# Building a binder surface for a Streptomyces DUF1416 domain

## The starting design and how it sits

The target is a DUF1416 domain-containing protein from Streptomyces, and the binder is a designed miniprotein of 85 residues.

Target sequence: MCGAKAGGPDASTIKPGETTIQGSVTRDGEPVTGYVRLLDSTGEFTAEVPTSATGQFRFYAAEGTWTVRALVPGGTADRTVVAQQGGLAEVAIAV

Starting design: QDDYTERYPIEKKPDGTEIRLLLRRKPRKDKDGKPYDKYRAYREEIKPGLDIAAAKRARLPFDSDKEDLTFLEALAKAKAALAAQ

Here is the predicted structure of the unmutated complex.
């Protein structure tokens, strides 16, 4: 079984109307296990999830501007995303 | 589909102990094969320097089995249950 997966988890598991931020964390194209944090528009730590075995993550969040911070062995990386009500924001994070 | 978990910082005590709210979404199917979600919520206590696997968890009084809640709706209920502790 391959370990690396592109993009986030299967979007069919999102209920209609659920505002979602999801994606993947990789290093050199390979999935990296660790944690991902959601920071609000003021930079405050709001939520944390582990990455899956394939490096995937998902947050259910209110609409707004968020920073997604991957925390993995050997480093961190940030990405800014905008979540729209009922929408799906996908982000790929290379560390 | 696997259970899905989000953790939310609630409080950091003077000794560095962190209190978090954990919300777990558990996908299930009813007798007719229709998908629904079950939610469980926990108060987590994490000592400084320990990873989250060593957290002490206490289940919150929170039942979502008969409601078709979105994740954020379940989170609001879980936060209310935590505040009532």
């Amino acid at each position: 079984m391959c370990g690396a997966k592109a993009g986030g988890p299967d979007a069919s598991t999102i209920k209609p109307g659920e505002t979602t931020i999801q994606g993947s964390v990789t290093r050199d194209g390979e999935p990296v296990t660790g944690y991902v944090r959601l920071l609000d528009s003021t930079g405050e730590f709001t939520a944390e999830v582990p990455t899956s075995a394939t490096g995937q993550f998902r947050f259910y969040a209110a609409e707004g501007t968020w920073t997604v911070r991957a925390l993995v062995p050997g480093g961190t990386a940030d990405r800014t995303v905008v979540a729209q009500q009922g929408g799906l924001a996908e982000v790929a994070i290379a560390v | 589909q696997d259970d899905y978990t989000e953790r939310y910082p609630i409080e950091k005590k003077p000794d560095g102990t962190e209190i978090r709210l954990l919300l777990r979404r558990k996908p299930r199917k009813d007798k007719d094969g229709k998908p629904y979600d079950k939610y469980r919520a926990y108060r987590e206590e994490i000592k400084p320097g320990l990873d989250i696997a060593a957290a002490k968890r206490a289940r919150l009084p929170f039942d979502s089995d008969k409601e078709d809640l979105t994740f954020l709706e379940a989170l609001a209920k879980a936060k209310a249950a935590l505040a009532a502790q």

Every structure here is a model, and every verdict on binding is a computed estimate, not a measurement.

The binder's strand 1 lies along two stretches of the target, Phe45 to Val49 and Arg58 to Tyr60. Its Tyr4 side chain hydrogen-bonds to the backbone of target Arg58, its Glu6 side chain does the same with the backbone of Tyr60, and Arg7 pairs backbone to backbone with target Glu48. Tyr8 and Pro9 cover Ala47, Phe45 and Thr46. On strand 2, Arg20 forms a salt bridge with target Glu48 and Arg25 forms one with target Glu18. Asp37 and Asp68 both pair with target Lys15. The start of the binder's helix, Phe71 and Leu72, rests on Tyr60 and Ala61.

Each variant below is built on the incumbent, the best design so far, and replaces it only if its predicted binding is stronger.

## Strand 1, the helix start and the Lys15 contact

The first variant is Y8L/P9R, at the end of strand 1. In the starting design Tyr8 lies against target Ala47, and Pro9 against Phe45 and Thr46. Predicted binding is greatly reduced. The model settles on no reliable placement for this variant, so its new contacts cannot be read. One possible reason is that the mutations give up a broad aromatic ring and a compact apolar residue where the target offers mostly apolar surface.

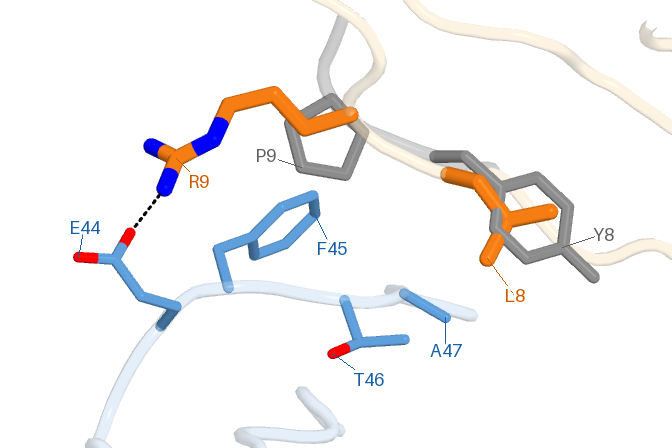
Close-up of Y8L/P9R with target residues Glu44, Phe45, Thr46 and Ala47; the old side chains are gray, the new ones orange and the target's residues blue. Dashes in these pictures mark polar contacts in a single prediction; only those that persist from model to model count as bonds in the text.

T5F/L72D changes one residue in strand 1 and one in the helix. Thr5 has only a marginal contact with target Val49, while Leu72 rests on Tyr60 and Ala61. The variant falls far behind in the prediction, again without a dependable placement. Asp72 would put a negative charge where an apolar side chain met Ala61, which may contribute, though the share of T5F is unknown.

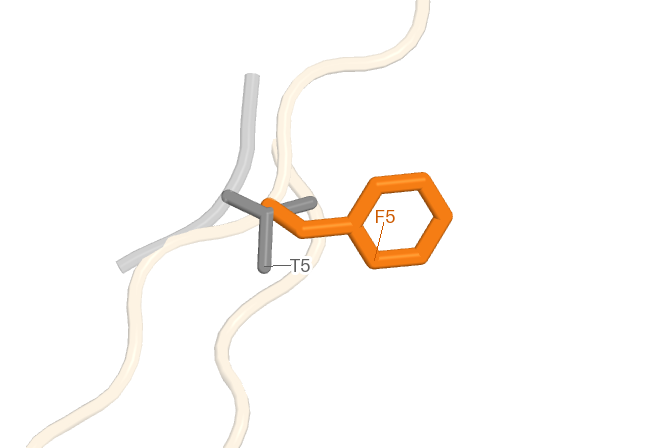
Close-up of T5F, laid onto the earlier design's pose, with no target residue close enough to be drawn.

In E18R/D37H, both mutations remove a negative charge from the binder. The binder's own Glu18, on strand 2, just reaches target Phe45; Asp37, on strand 3, lies against target Lys15 and forms a salt bridge with it. The pair is predicted to weaken binding severely, and the model finds no trustworthy pose. Losing the acid that faces Lys15 is a plausible cause, since histidine cannot supply a negative charge.

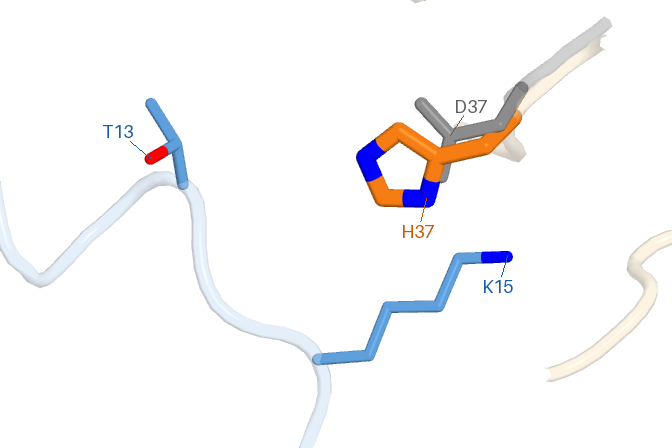
Close-up of D37H, laid onto the earlier design's pose, with target residues Thr13 and Lys15.

R7M/L72Y returns to strand 1 and the helix. Arg7 meets target Glu48 through its backbone alone, and Leu72 covers Tyr60 and Ala61. Predicted binding is much weaker, with no clear placement to examine. Tyrosine is bulkier than leucine and may not fit at position 72, but the model does not show this directly.

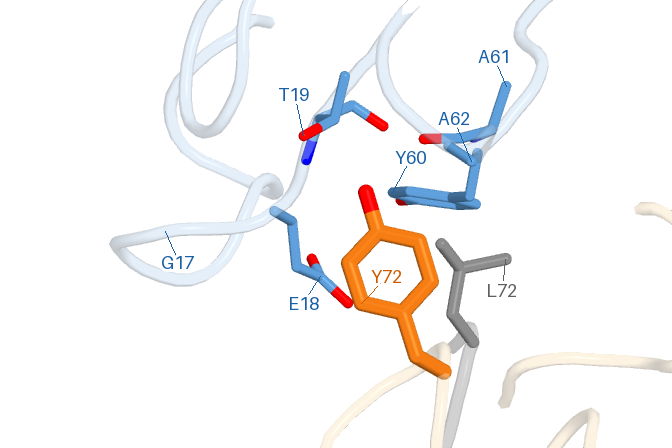
Close-up of L72Y, laid onto the earlier design's pose, with target residues Gly17, Glu18, Thr19, Tyr60, Ala61 and Ala62.

E6Q/I52V pairs a strand 1 mutation with one in a loop. Glu6 lies against target Val49 and Phe59 while its side chain hydrogen-bonds to the backbone of Tyr60; Ile52 touches target Tyr35. Predicted binding is greatly improved, and this variant becomes the incumbent. Gln6 keeps all of Glu6's contacts and adds Ala47, Val52 touches Tyr35 only lightly, and Arg25 now also lies against Tyr60. A neutral side chain probably suits the apolar surroundings of position 6 better than a charged one, although the pair does not isolate E6Q from I52V.

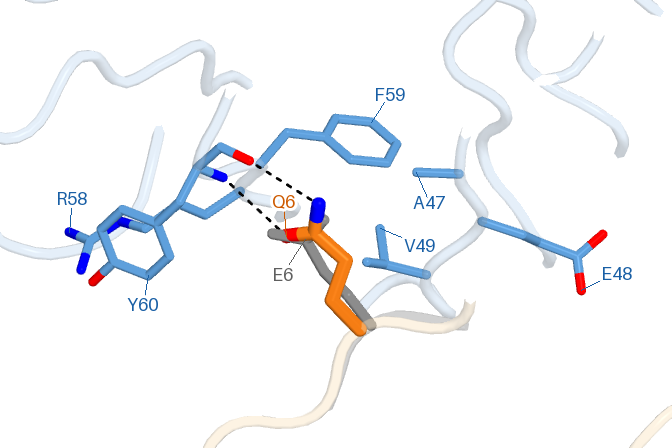
Close-up of E6Q with target residues Ala47, Glu48, Val49, Arg58, Phe59 and Tyr60.

Next comes Y8V/F71W. Tyr8 covers target Ala47; Phe71 rests on Tyr60 and makes a hydrogen bond to target Glu18 through its backbone. Predicted binding is unchanged, so the incumbent stays. Trp71 preserves both of Phe71's contacts, as might be expected when one aromatic residue replaces another. Val8 has only a faint contact with Thr46, and Gln6 loses its contact with Phe59 and its hydrogen bond to the Tyr60 backbone. Why these losses carry no predicted cost is not clear from the contacts.

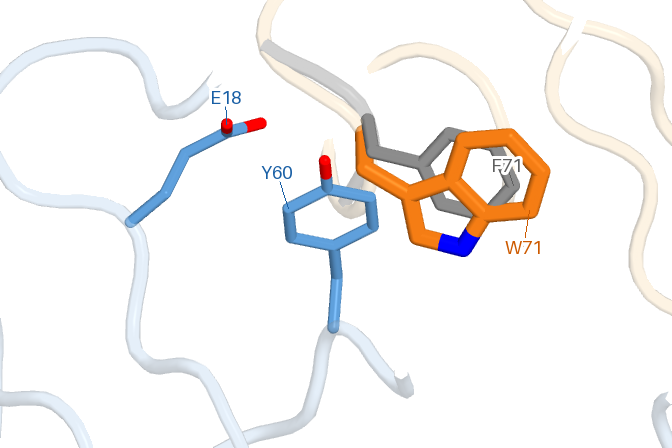
Close-up of F71W with target residues Glu18 and Tyr60.

P9F/L72D tests the strand end and the helix together. Pro9 lies on target Phe45 and Thr46, and in this incumbent Leu72 rests on Ala61. The variant comes out behind in the prediction. Phe9 still covers Phe45 and gains backbone pairing with Thr46, and Arg25 gains a hydrogen bond from its side chain to the backbone of Thr13. Asp72, however, has no lasting contact with the target. The likeliest weakness is this lost apolar contact, though P9F may also matter.

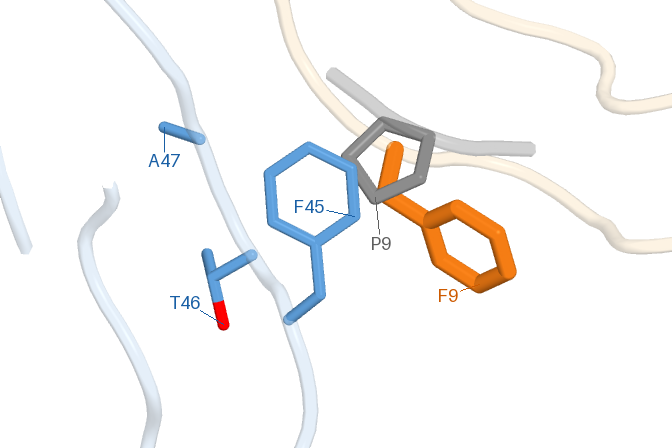
Close-up of P9F with target residues Phe45, Thr46 and Ala47.

## The Lys15–Glu18 loop and the strands beside it

R25N/D68R alters two charged residues of the binder. Arg25 forms a salt bridge with target Glu18 and both hydrogen-bonds to and lies against Tyr60, despite sitting near Lys15, which has the same charge. Asp68 forms a salt bridge with Lys15. Predicted binding is far weaker. Neither new residue holds a contact, and others are lost nearby: Tyr4 to the Arg58 backbone, Gln6 to Ala47, and the Leu69 backbone to Lys15. Both salt bridges are gone, and Arg68 brings positive charge towards a lysine, which probably explains much of the drop.

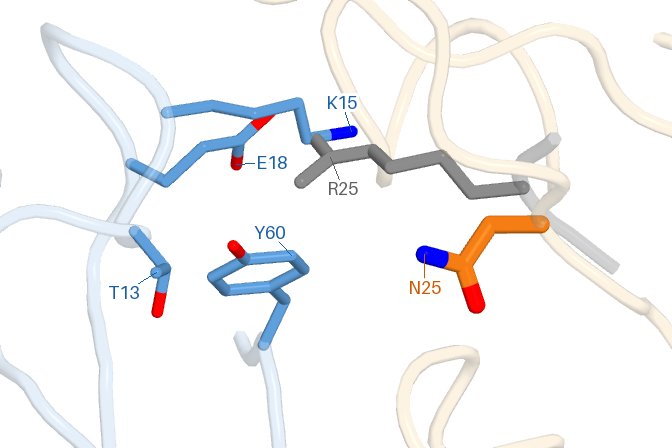
Close-up of R25N with target residues Thr13, Lys15, Glu18 and Tyr60.

T5I/P9N works within strand 1. Thr5 has its slight contact with target Val49, and Pro9 covers Phe45 and Thr46. This variant is predicted to weaken binding. Yet Ile5 touches Val49 much as Thr5 did, while Asn9 keeps both of Pro9's contacts, adds a side-chain hydrogen bond to the Phe45 backbone and pairs through its own backbone with Thr46. The contacts do not explain the result.

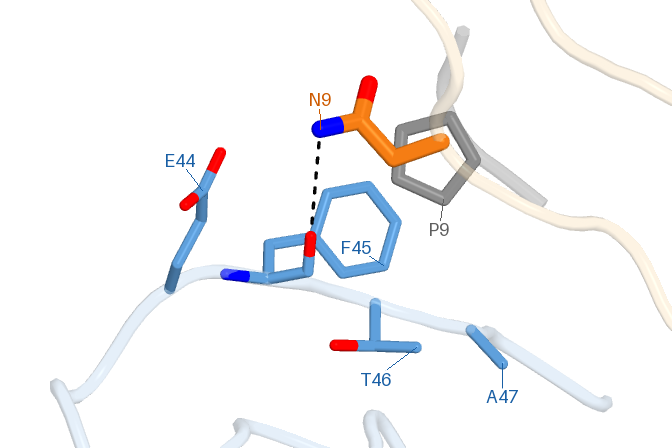
Close-up of P9N with target residues Glu44, Phe45, Thr46 and Ala47.

In R7T/F71D, the residues replaced are Arg7, paired by backbone with target Glu48, and Phe71, which rests on Tyr60 and hydrogen-bonds to target Glu18 through its backbone. Predicted binding drops sharply. Thr7 retains the backbone pairing and adds a side-chain hydrogen bond to the Glu48 backbone. Asp71 instead sits near Glu18, another acid, and both of Phe71's contacts vanish, along with those of Asp68 to Lys15, Thr70 to Glu18 and Leu72 to Ala61. Repulsion between the two acids is a reasonable inference.

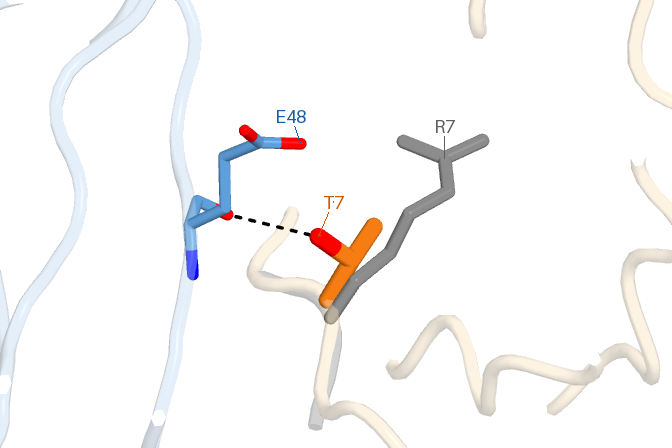
Close-up of R7T with target residue Glu48.

R25S/D68E makes gentler substitutions at two positions already visited. Arg25 still bridges to target Glu18 and engages Tyr60, and Asp68 still pairs with Lys15. Predicted binding is weaker. Ser25 hydrogen-bonds to Lys15 but no longer reaches Glu18 or Tyr60. Glu68 makes no lasting contact, even though its charge matches that of aspartate, and the Leu69 backbone loses its hydrogen bond to Lys15. Leu72 gains contact with Ala62. Serine's lack of charge and reach probably accounts for part of the loss.

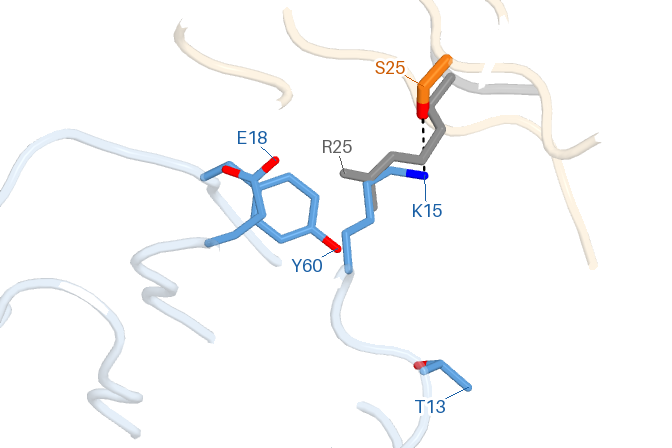
Close-up of R25S with target residues Thr13, Lys15, Glu18 and Tyr60.

D51I/L72K joins a loop residue that has no steady contact with the target, Asp51, to Leu72, which lies on Ala61. The variant ends up far behind in the prediction, and the model gives no pose firm enough to interpret. A charged lysine is a poor substitute for leucine beside alanine, which may be part of the reason; the effect of D51I cannot be separated.

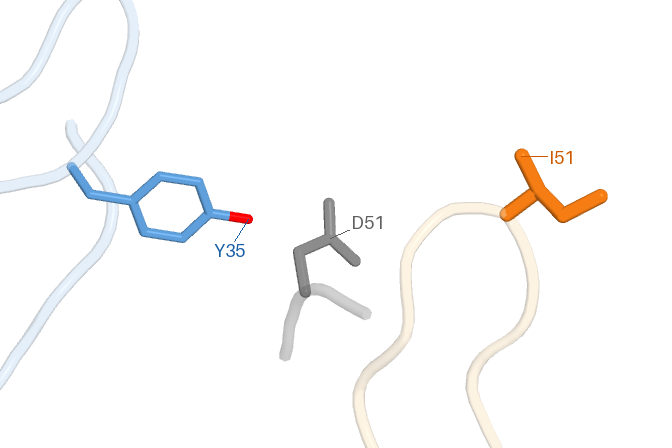
Close-up of D51I, laid onto the earlier design's pose, with target residue Tyr35.

L69W/T70W places two large aromatic residues in the loop before the helix. Leu69 contributes a backbone hydrogen bond to target Lys15, and Thr70 lies against target Glu18. Predicted binding is strongly reduced. Trp69 merely grazes Lys15, Trp70 leans on Lys15 instead of Glu18, and Asp37 no longer lies against Lys15. The added bulk has probably disturbed a closely fitted loop.

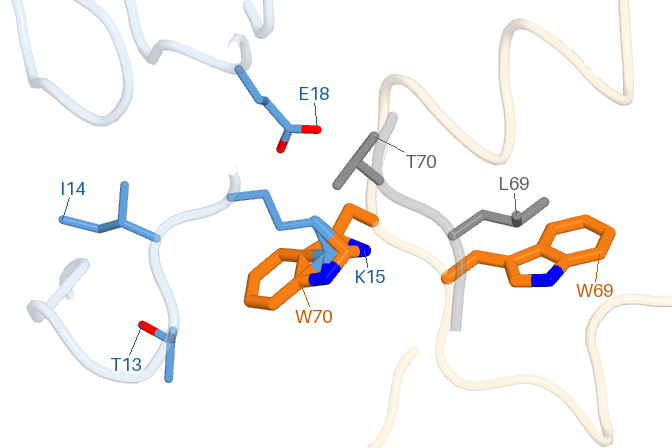
Close-up of L69W/T70W with target residues Thr13, Ile14, Lys15 and Glu18.

## The helix start against Tyr60 and Ala61

F71Y/L72S changes both leading residues of the helix. Phe71 covers target Tyr60 and reaches target Glu18 with a backbone hydrogen bond; Leu72 rests on Ala61. The variant is predicted to bind less well than the incumbent. Tyr71 still covers Tyr60, but the bond to Glu18 is lost and Ser72 finds no stable partner. Contacts from Gln1 to Thr13, Asp37 to Lys15 and Thr70 to Glu18 also disappear, although Asp37 keeps its salt bridge. Serine is probably too small and polar to replace leucine here.

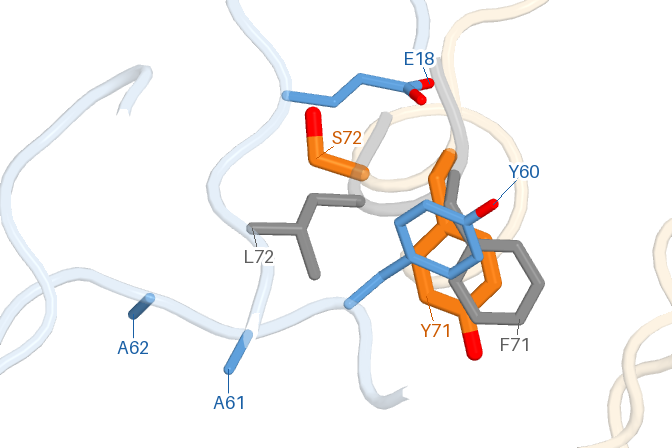
Close-up of F71Y/L72S with target residues Glu18, Tyr60, Ala61 and Ala62.

Y8N/F71K removes two aromatic residues, Tyr8 over target Ala47 and Phe71 over Tyr60, the latter also bound to Glu18 through its backbone. Predicted binding is much reduced, and no settled placement emerges. The loss of both aromatic rings is a likely contributor, but the model cannot say which matters more.

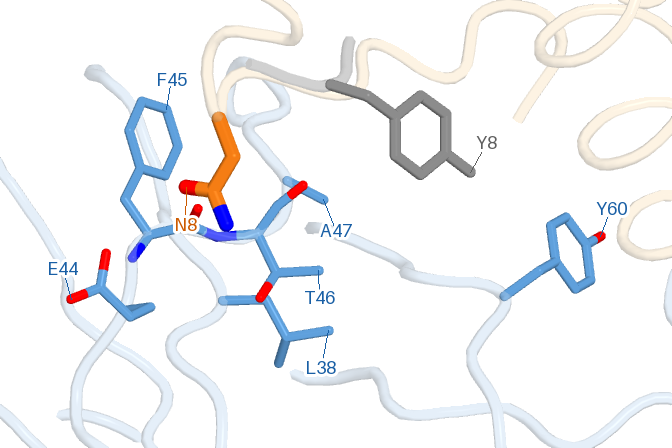
Close-up of Y8N, laid onto the earlier design's pose, with target residues Leu38, Glu44, Phe45, Thr46, Ala47 and Tyr60.

Y8H/F71S replaces the same two residues, with the same starting contacts. It comes out behind in the prediction. His8 trades Ala47 for a side-chain hydrogen bond to the Thr46 backbone. Ser71 keeps the backbone bond to Glu18, adds one from its side chain, and still touches Tyr60. Leu72 gains Ala62, while Gln1 loses Thr13. Added hydrogen bonds evidently do not make up the difference in the prediction, perhaps because serine offers Tyr60 far less surface than phenylalanine.

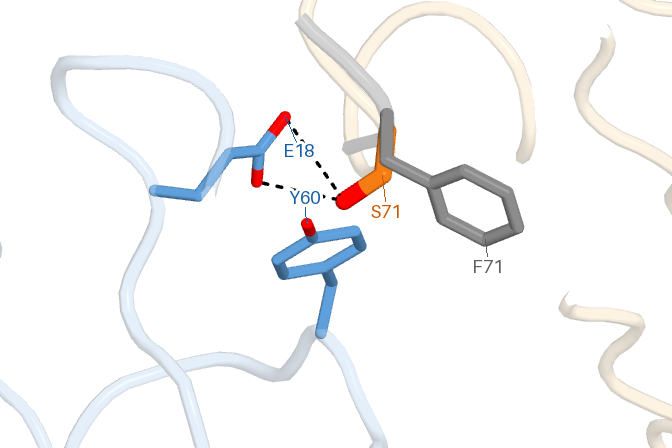
Close-up of F71S with target residues Glu18 and Tyr60.

## The Phe45–Glu48 edge

R7A/R20Y replaces two arginines. Arg7 meets target Glu48 only through its backbone. Arg20 lies on Phe45 and forms a salt bridge with Glu48, but also sits near target Arg37, which has the same charge. Predicted binding is improved, and the variant becomes the new incumbent. Ala7 keeps the backbone pairing, and Tyr20 still covers Phe45 without the salt bridge or the nearby like charge. An aromatic ring against Phe45, free of repulsion from Arg37, may outweigh the lost salt bridge, though the benefit belongs to the pair.

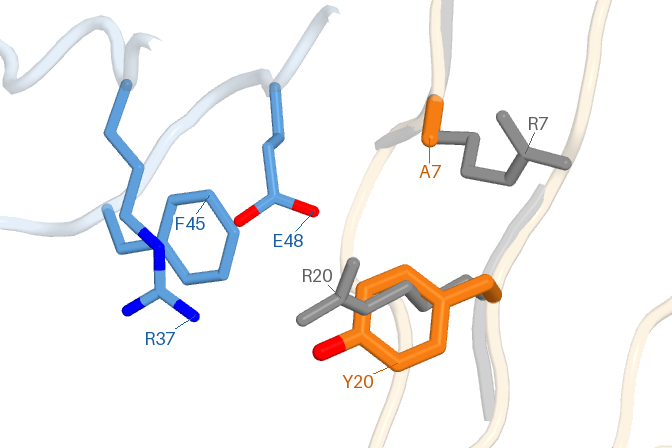
Close-up of R7A/R20Y with target residues Arg37, Phe45 and Glu48.

Y8L/P9R now appears again, on the new incumbent, where Tyr8 still covers Ala47 and Pro9 still covers Phe45 and Thr46. Predicted binding is again far weaker. This time a pose can be examined: Leu8 only skims Thr46 and Ala47, Arg9 keeps Phe45 but loses Thr46, and Leu72 gains Tyr60. Leucine seems a poor replacement for the larger tyrosine ring, though P9R changes alongside it.

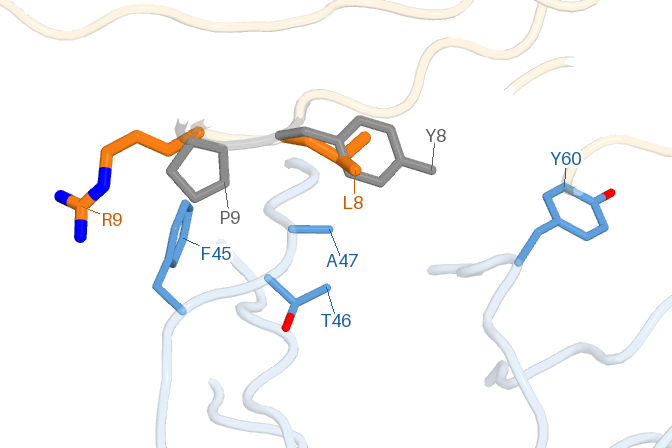
Close-up of Y8L/P9R with target residues Phe45, Thr46, Ala47 and Tyr60.

P9R/Y20R puts arginine at two positions facing target Phe45, which both Pro9 and Tyr20 cover in the incumbent. The variant is predicted to weaken binding by a wide margin. Arg9 forms a salt bridge with target Glu44, stays on Phe45 and pairs by backbone with Thr46. Arg20 restores the salt bridge to Glu48, along with the proximity to Arg37. Two extra salt bridges do not rescue the prediction; crowding positive charge near Arg37 may be one reason.

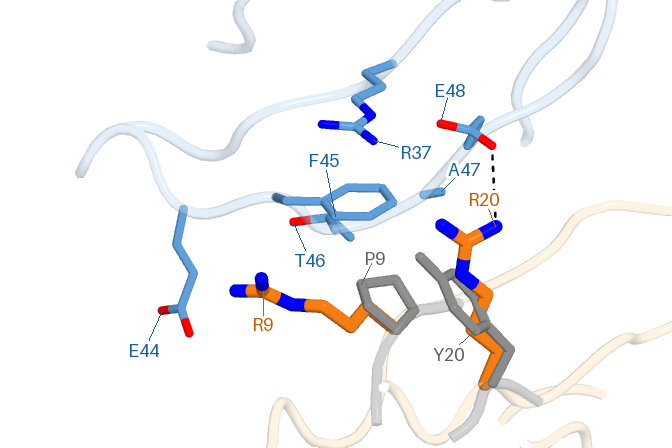
Close-up of P9R/Y20R with target residues Arg37, Glu44, Phe45, Thr46, Ala47 and Glu48.

## The best design and what this target wants

The best design overall carries E6Q/R7A/R20Y/I52V. Its predicted binding is far stronger than that of the starting design, and the model is confident in its interface.

Best design: QDDYTQAYPIEKKPDGTEIYLLLRRKPRKDKDGKPYDKYRAYREEIKPGLDVAAAKRARLPFDSDKEDLTFLEALAKAKAALAAQ

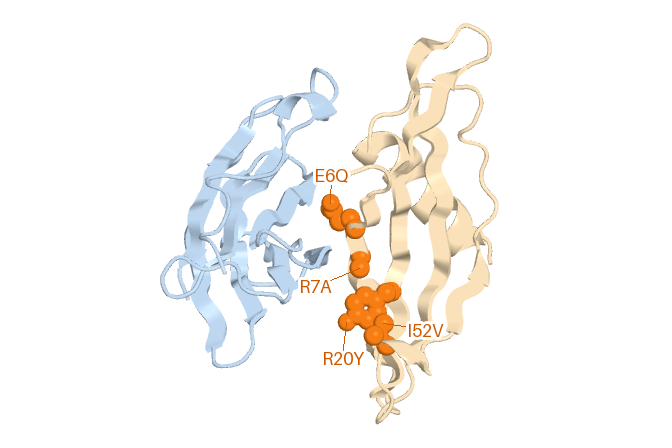
The whole final complex, with the target in pale blue, the binder in pale orange and the side chains that differ from the start as orange spheres.

The predictions favor a strand 1 that pairs with target Glu48 and presents mostly uncharged side chains. Position 6 suits glutamine, which can hydrogen-bond to the Tyr60 backbone while lying against Ala47, Val49 and Phe59. Position 7 acts through its backbone, so a small alanine is enough. Tyrosine at 8 and proline at 9 are the safest choices: no replacement improves the prediction, although valine at 8 is tolerated alongside F71W. Tyrosine at 20 suits Phe45, with the caution that it arrived together with R7A.

Around the target's Lys15–Glu18 loop, charge should be complementary. Aspartates at 37 and 68 face Lys15, and arginine at 25 faces Glu18 and Tyr60. At the helix start, position 71 wants a large aromatic residue, phenylalanine or perhaps tryptophan, and position 72 wants leucine against Ala61.

What to avoid is an acid near target Glu18, added positive charge near Lys15 or Arg37, polar or charged residues at 72, and bulky tryptophans at 69 and 70. Extra hydrogen bonds or salt bridges are no guarantee of a better prediction, as the changes at position 9 show. Because every variant joins two mutations, these preferences are best read as well-supported guesses about positions, not as proven effects of single residues.